Substitutions in a nanobody against a SpoVT-AbrB domain-containing protein

The surface this nanobody covers is mostly helical, with hydrophobic, polar and charged side chains and a few neighbouring loop residues. It belongs to a SpoVT-AbrB domain-containing protein from Betaproteobacteria. All structures and effects on binding here are computed, not measured.

Target sequence: MRWTAGLYLVPADATAARQLSEKKFKIGQIVGVIVRKLRNPKFNRLVHKIGQLCVKNIDDFRHMDAHSVLKRIQLEGNIHCDEVAVKPAGVRVLIPKSVLESLRPVLALFGLGLTDTGLLIVRIPRSLSYESMDEAEYQDAAKRICRYISEVYWPSLEPWQIEEMASVMVDE

Starting nanobody: QVQLQESGGGLVQAGGSLRLSCVASGRISNSNAVVWFRQAPGKERKFVAAIRGRKINYAESVKGRFTISRDNAKNTVHLQMNSLKPEDTAVYYCHSFSYSTMEEYWGKGTQVTVSS

Predicted structure:
């Protein structure tokens, strides 16, 4: 749908016009609509393409789908996540407590932490959908994802190279 | 099945240097953490240094003296130990952990002895 100077809503293209005609709207019918600004469409699918690039090129991800790869990277890199402190439930520790505390720096390499009271800090990835984020937020997430991939999974490439490779991929 | 083998330990005088190596029998992904621990006689194992991709962490007691590095072509992680002190005397263990598979591997250890 498109705003017009006459305050009318018109179909944006022939596909939209066909879809509206198929819904059999009547003159005078009241409908609910969601109106929002159209963002730059060239960034649509960029984050998904980054996930696809990882699946194709990184052995750790070869049998995952692009969505799962992105969630793992968000979790590990604290990218567009909420943080929650939880008690580790049901874990019997076969490792002495002193060894577990010695693993704190290793846990940090995976994006995990412990509070001073021994609670595990976990991350809950938020949606990376193009519609759920403003454009600046989306681009920042994409850049941080590429940086994390470069740092941890694909050190032979710089973050800008990963972004560029994803930007030119053909969607599958 | 991956096996880890440490080498490069030995006897050295205080202020000296040693270079430890940890060689894996199979490929270890960049995303695996490779960790050096050490265990002094009668004490528990303590963290020394870790590497995962380009991310590196050190124990406070070794910062500025020890350097961890990875040579992916040779499936090897190195620990360069400089300005050694008698308190660095321990058996040094190499450890690898994969977040994606939850698998871990330990080497058998290499003795480092730093004399007065």
């Amino acid at each position: 749908m498109r705003w017009t100077a006459g305050l009318y809503l018109v179909p944006a293209d022939a596909t939209a016009a066909r879809q509206l005609s198929e819904k059999k709207f009547k003159i005078g019918q009241i409908v609910g609509v969601i109106v929002r600004k159209l963002r730059n469409p060239k960034f649509n699918r960029l984050v998904h393409k980054i996930g696809q690039l990882c699946v194709k090129n990184i052995d750790d991800f070869r049998h995952m789908d692009a969505h799962s790869v992105l969630k793992r990277i968000q979790l590990e890199g604290n990218i567009h996540c909420d943080e929650v402190a939880v008690k580790p439930a049901g874990v019997r520790v076969l490792i002495p407590k002193s060894v577990l505390e010695s693993l704190r720096p290793v846990l940090a390499l995976f994006g995990l932490g412990l509070t001073d009271t021994g609670l595990l800090i976990v991350r809950i990835p938020r949606s990376l959908s193009y519609e759920s984020m403003d454009e600046a937020e989306y681009q920042d997430a994409a850049k941080r994802i590429c940086r994390y991939i470069s740092e941890v999974y694909w050190p032979s490439l710089e973050p800008w190279q990963i972004e560029e490779m994803a930007s030119v991929m053909v969607d599958e | 099945q991956v096996q880890l083998q440490e080498s490069g330990g030995g006897l050295v005088q205080a202020g000296g240097s040693l270079r430890l190596s940890c060689v894996a029998s199979g490929r270890i992904s960049n995303s695996n953490a490779v960790v050096w621990f050490r265990q002094a006689p009668g004490k528990e194992r303590k963290f020394v240094a870790a590497i995962r991709g380009r991310k590196i962490n050190y124990a406070e007691s070794v910062k500025g003296r020890f350097t961890i590095s990875r040579d992916n072509a040779k499936n090897t992680v190195h620990l360069q130990m400089n300005s050694l002190k008698p308190e660095d005397t321990a058996v040094y263990y190499c450890h690898s952990f994969s977040y994606s598979t939850m698998e871990e591997y330990w080497g058998k250890g290499t003795q480092v002895t730093v004399s007065s």

Numbering runs sequentially along each chain and follows no antibody scheme. Every substitution is in the binder and is made on the best design so far. At first that is the starting nanobody, which cannot be placed on the target with confidence.

The p.Ser31Val variant, in CDR1, is predicted to bind the target worse. It trades a hydroxyl for a branched hydrophobic group, but neither version has a reliable pose, so contacts cannot explain the result.

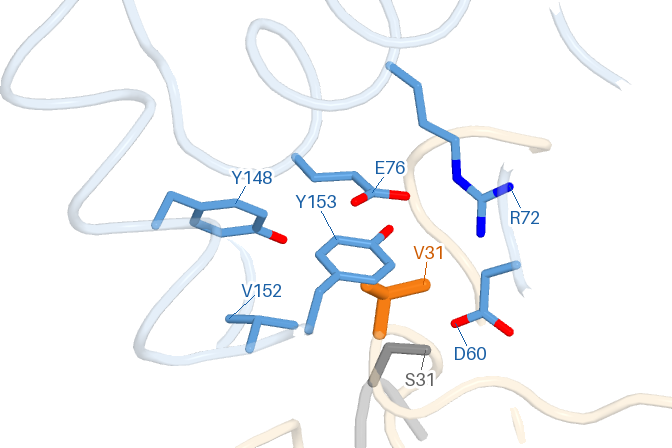
Binder p.Ser31Val near target Asp60, Val152 and Tyr153, with the old side chain gray, the new one orange and target residues blue. Throughout, dashed lines are the polar contacts of just the one model drawn; the discussion ignores those that don't recur across predictions.

Binding after p.Arg52Glu, in CDR2, is predicted to be worse than that of the starting design. The charge is reversed, and the binder's placement stays uncertain.

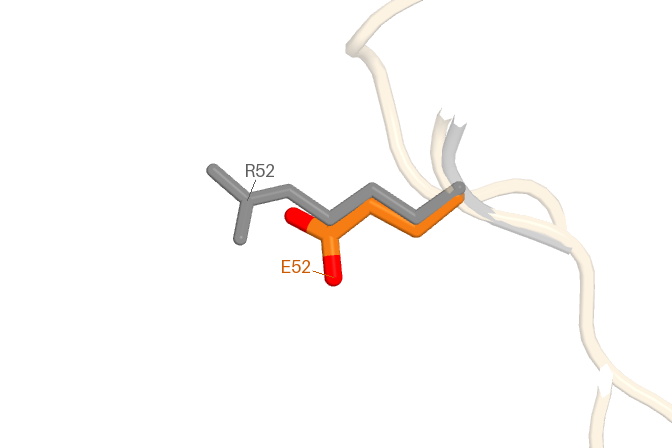
Binder p.Arg52Glu, with the old binder laid onto the new pose and no target residue close enough to draw.

With p.Ser31Asp/p.Ala33Glu/p.Arg54Phe in place, the binder is expected to bind more loosely. CDR1 gains two acids and CDR2 swaps a positive charge for an aromatic ring, without producing a dependable pose.

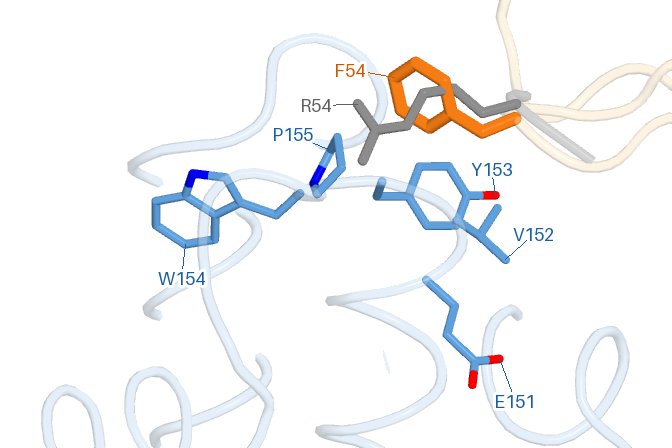
Binder p.Arg54Phe near target Glu151, Val152 and Pro155, with the old binder laid onto the new pose.

In the p.Arg52Tyr/p.Asn57Leu/p.Tyr99Pro variant, the modelled hold on the target is weaker. CDR2 becomes more hydrophobic and proline restricts the CDR3 backbone, but there are still no trustworthy contacts to interpret.

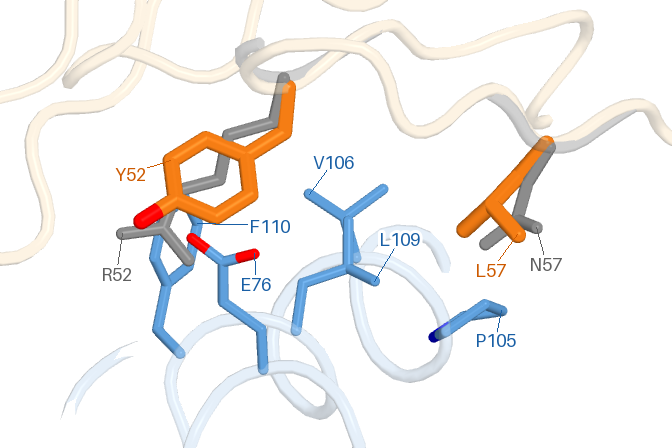
Binder p.Arg52Tyr and p.Asn57Leu near target Glu76, Pro105, Leu109 and Phe110, with the old binder laid onto the new pose.

The sequence containing p.Ser29His/p.Ala50Ser/p.Arg54Lys is predicted to bind more loosely. It adds a ring to CDR1 and makes two mild changes in CDR2, and the pose remains unresolved.

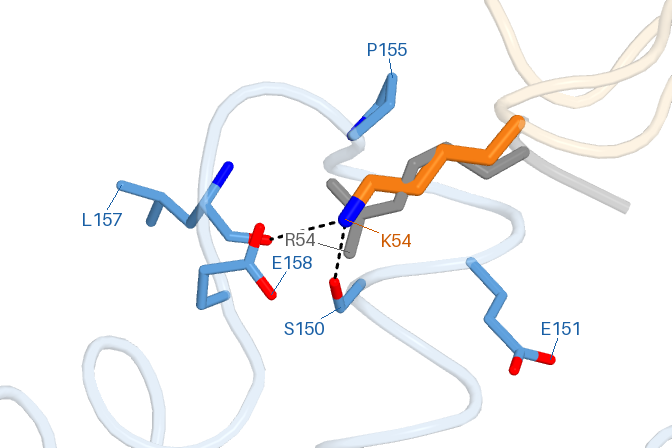
Binder p.Arg54Lys near target Glu151, Pro155 and Glu158.

The p.Ala50Met/p.Arg52Ile/p.Tyr99Leu variant is expected to bind worse. Three nonpolar replacements across CDR2 and CDR3 fail to settle the binder in one place.

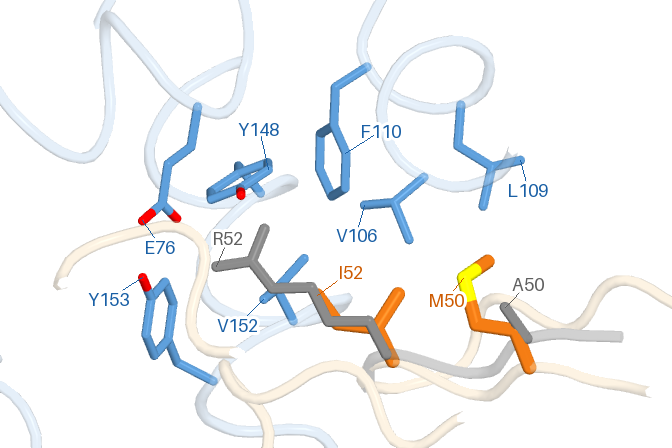
Binder p.Ala50Met and p.Arg52Ile near target Glu76, Val106, Leu109 and Phe110.

Computed binding after p.Ser29Trp/p.Asn30Val/p.Tyr99Glu is worse than that of the starting design, which remains the best so far. CDR1 turns more hydrophobic and CDR3 more acidic, with no credible pose to show which change matters.

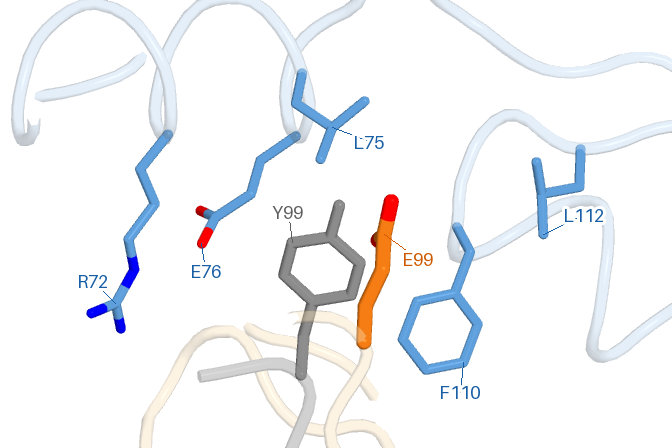
Binder p.Tyr99Glu near target Arg72, Glu76 and Phe110.

With p.Met102Lys in CDR3, the binder is predicted to bind far more tightly, and this becomes the best design so far. It now has a defined pose, yet Lys102 makes no consistent contact with the target, so its contacts do not explain the gain. A charged residue here may favor a useful loop shape or discourage competing placements.

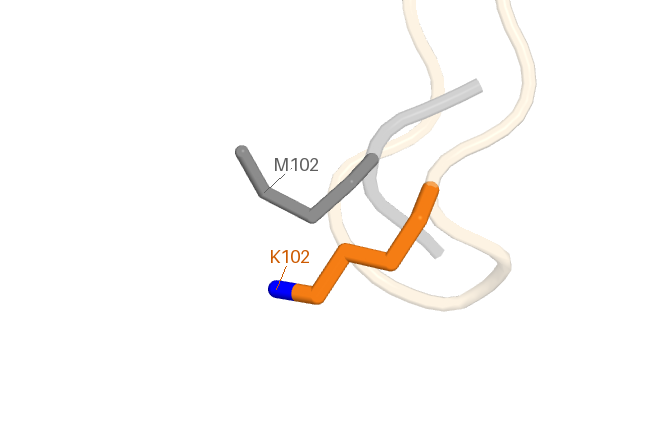
Binder p.Met102Lys, with no target residue close enough to draw.

In the p.Ala33Ser variant, the modelled hold is stronger, and the substitution is kept alongside Lys102. This CDR1 position packs against target Phe110 as either alanine or serine. The new contacts arise elsewhere: binder Lys55 hydrogen-bonds to the backbone of target Ala108 and Leu109 and packs against Leu109. Serine seems small enough to preserve the fit while subtly shifting the neighbouring CDR2.

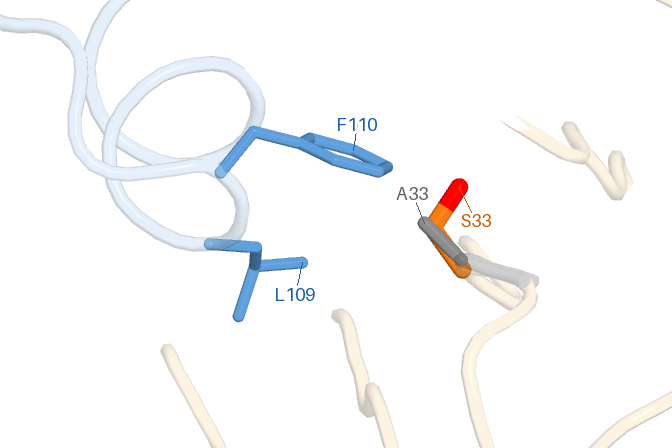
Binder p.Ala33Ser beside target Leu109 and Phe110.

The sequence containing p.Arg52Phe/p.Asn57Arg/p.Tyr99Pro is expected to bind far more loosely, and its pose becomes uncertain. Before the change, binder Arg52 in CDR2 forms a salt bridge with target Glu76, despite the like charge of target Arg72 nearby. It also hydrogen-bonds to Tyr153 and the Leu109 backbone, and packs against Leu109, Phe110 and Val152. Binder Asn57 rests on target Pro105 and bonds to its backbone, while Tyr99 in CDR3 lies against target Arg72 and Phe110. Phenylalanine cannot supply arginine's polar bonds, a plausible cost, though any of the three changes could contribute.

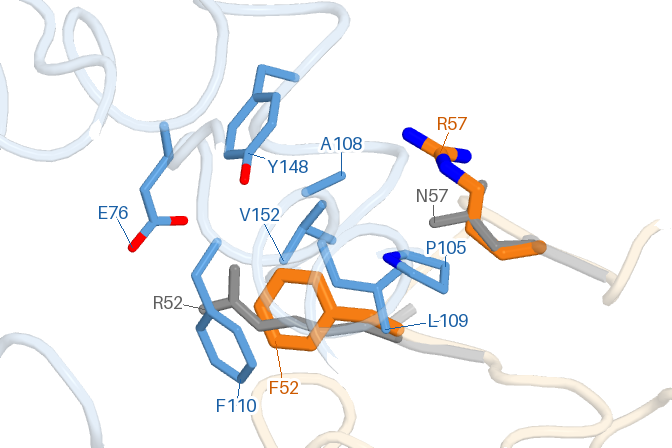
Binder p.Arg52Phe and p.Asn57Arg near target Glu76, Pro105, Leu109 and Phe110, with the variant laid onto the earlier pose.

The p.Ser29Gly/p.Gly53Ile/p.Ser100Val variant is predicted to bind far worse, and it cannot be placed reliably. In the best design so far, binder Ser29 in CDR1 and Ser100 in CDR3 both hydrogen-bond to target Asp60, and Ser100 also bonds to Arg72. Gly53 in CDR2 only grazes target Glu151 and Val152. Removing both hydroxyls may leave the target's charges without partners, and isoleucine may crowd the space glycine leaves.

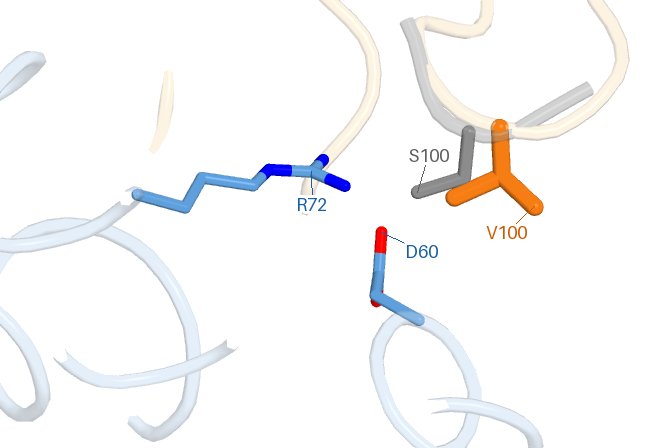
Binder p.Ser100Val near target Asp60 and Arg72, with the variant laid onto the earlier pose.

Predicted binding after p.Ser29Asp/p.Arg54His/p.Ser100Pro is far worse than that of the best design so far, again without a dependable pose. The same two serines are replaced, along with CDR2 Arg54, which packs against target Glu151 and shares a backbone hydrogen bond with it. Aspartate could repel target Asp60 and proline cannot donate a hydrogen bond, but the three effects cannot be separated.

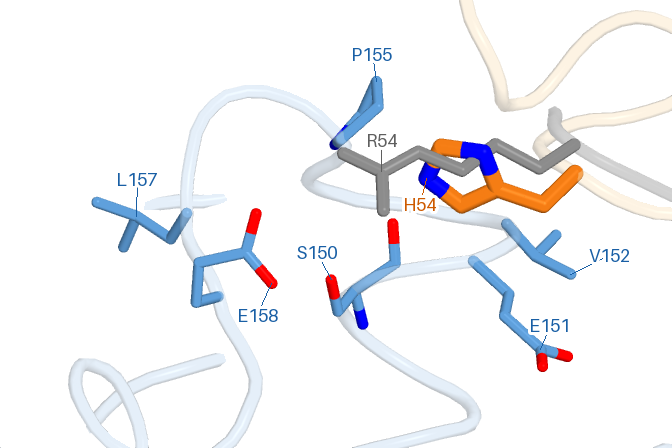
Binder p.Arg54His near target Glu151, Pro155 and Glu158, with the variant laid onto the earlier pose.

With p.Asn30Ser/p.Ser33Ile/p.Phe97Met in place, the binder is expected to bind far more loosely. Position 30 in CDR1 still touches target Pro155, and position 97 in CDR3 still touches Phe110. Ile33 reaches Val106 and Leu109 as well as Phe110. Elsewhere, the backbone of binder Phe47 loses its bond to target Ser102, Arg52 stops packing against Leu109, and Lys55 loses its bond to the Ala108 backbone. The bulkier isoleucine may wedge the surfaces apart, although losing the Phe97 ring or the Asn30 amide could also matter.

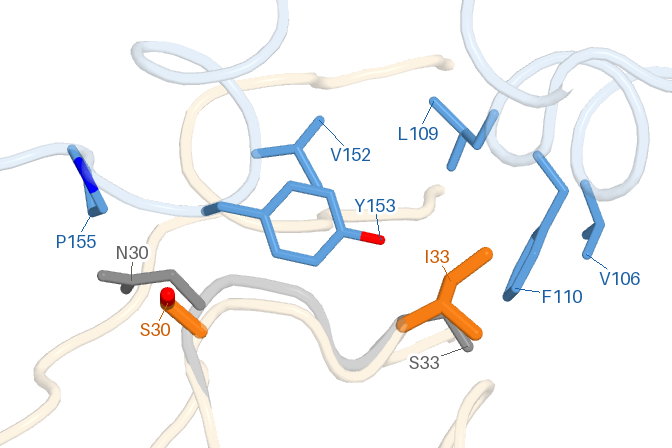
Binder p.Asn30Ser and p.Ser33Ile near target Val106, Leu109, Phe110 and Pro155.

In the p.Tyr99Arg variant, the modelled hold is far weaker. The CDR3 tyrosine that lies against target Arg72 and Phe110 gives way to a flexible, positive side chain, and the pose is no longer reliable. In this setting, the lost ring or repulsion from Arg72 may be responsible.

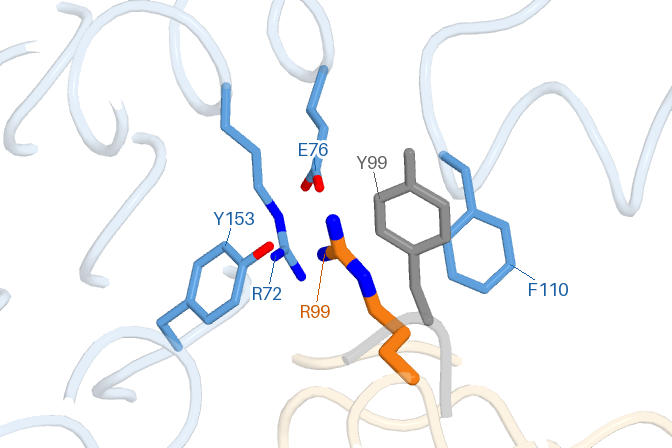
Binder p.Tyr99Arg near target Arg72, Glu76 and Phe110, with the variant laid onto the earlier pose.

The sequence containing p.Val35Phe is predicted to bind far more loosely. Binder Val35, at the end of CDR1, packs against target Val106, whereas the phenylalanine version has no settled placement. The ring is probably too large for this contact.

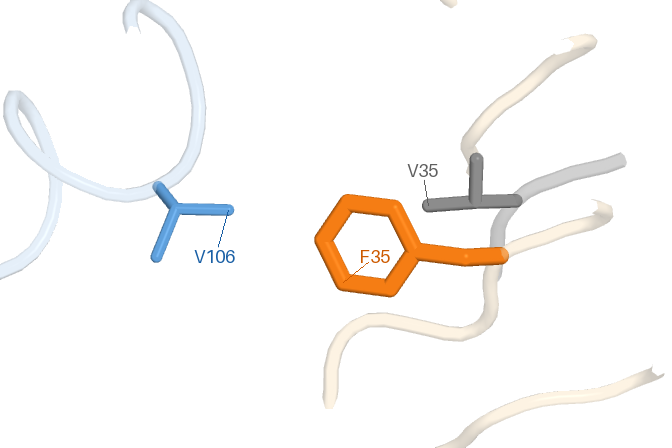
Binder p.Val35Phe beside target Val106.

The p.Ile51Phe/p.Asn57Thr/p.Tyr99Arg variant is predicted to bind better, and all three substitutions are kept. In CDR2, position 51 only brushes target Leu109 before and after. Thr57 gives up asparagine's bond to the Pro105 backbone and lightly touches Pro105 and Leu109. Binder Lys55 loses its bond to the Ala108 backbone, so that bond appears dispensable. In CDR3, Arg99 keeps tyrosine's packing against target Arg72 and Phe110 and adds a salt bridge with Glu76, despite lying near the positive Arg72. Since p.Tyr99Arg alone is strongly unfavorable in the predictions, the salt bridge cannot be the whole explanation. One or both CDR2 changes may let the binder sit in a way that accommodates arginine, though their sparse contacts do not show how.

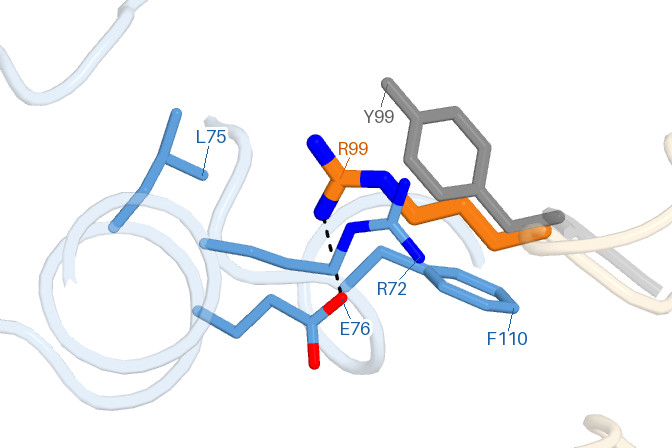
Binder p.Tyr99Arg near target Arg72, Leu75, Glu76 and Phe110.

The best design overall carries p.Ala33Ser/p.Ile51Phe/p.Asn57Thr/p.Tyr99Arg/p.Met102Lys. It has a confidently modelled interface and is predicted to bind far better than the starting nanobody.

Final nanobody: QVQLQESGGGLVQAGGSLRLSCVASGRISNSNSVVWFRQAPGKERKFVAAFRGRKITYAESVKGRFTISRDNAKNTVHLQMNSLKPEDTAVYYCHSFSRSTKEEYWGKGTQVTVSS

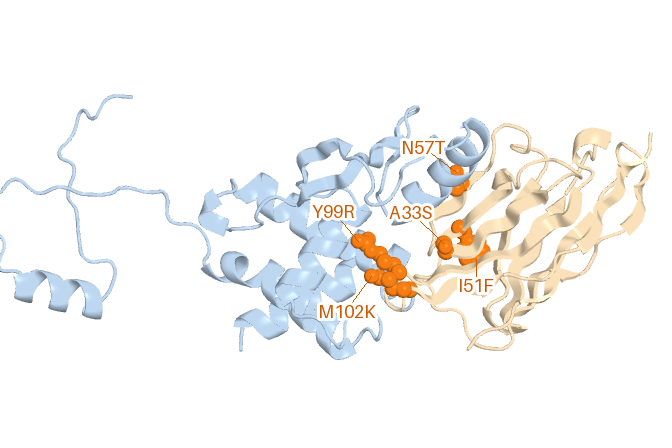
The final complex, with the target pale blue, the binder pale orange and the side chains that differ from the start as orange spheres.

The predictions favor a close fit over the target's hydrophobic helical patch of Pro105, Val106, Leu109 and Phe110. Small binder residues at 33 and 35 suit it, flanked by the aromatic rings of Phe97 and framework Phe47. Around that patch, they favor polar partners: binder Arg52 for target Glu76, Tyr148 and Tyr153, and serine hydroxyls for Asp60, with Ser100 also bonding to Arg72. In the final model, Ser31 bonds to Asp60 too, while Asn30, Ser31 and Arg54 fasten the target backbone at Glu151 and Val152.

Lysine is favored over methionine at binder position 102 despite making no steady contact, and arginine at 99 is favored only together with the changes at 51 and 57. The predictions argue against bulk at 35 and, less directly because other substitutions came with them, against enlarging 33 or replacing Arg52, Ser29 or Ser100.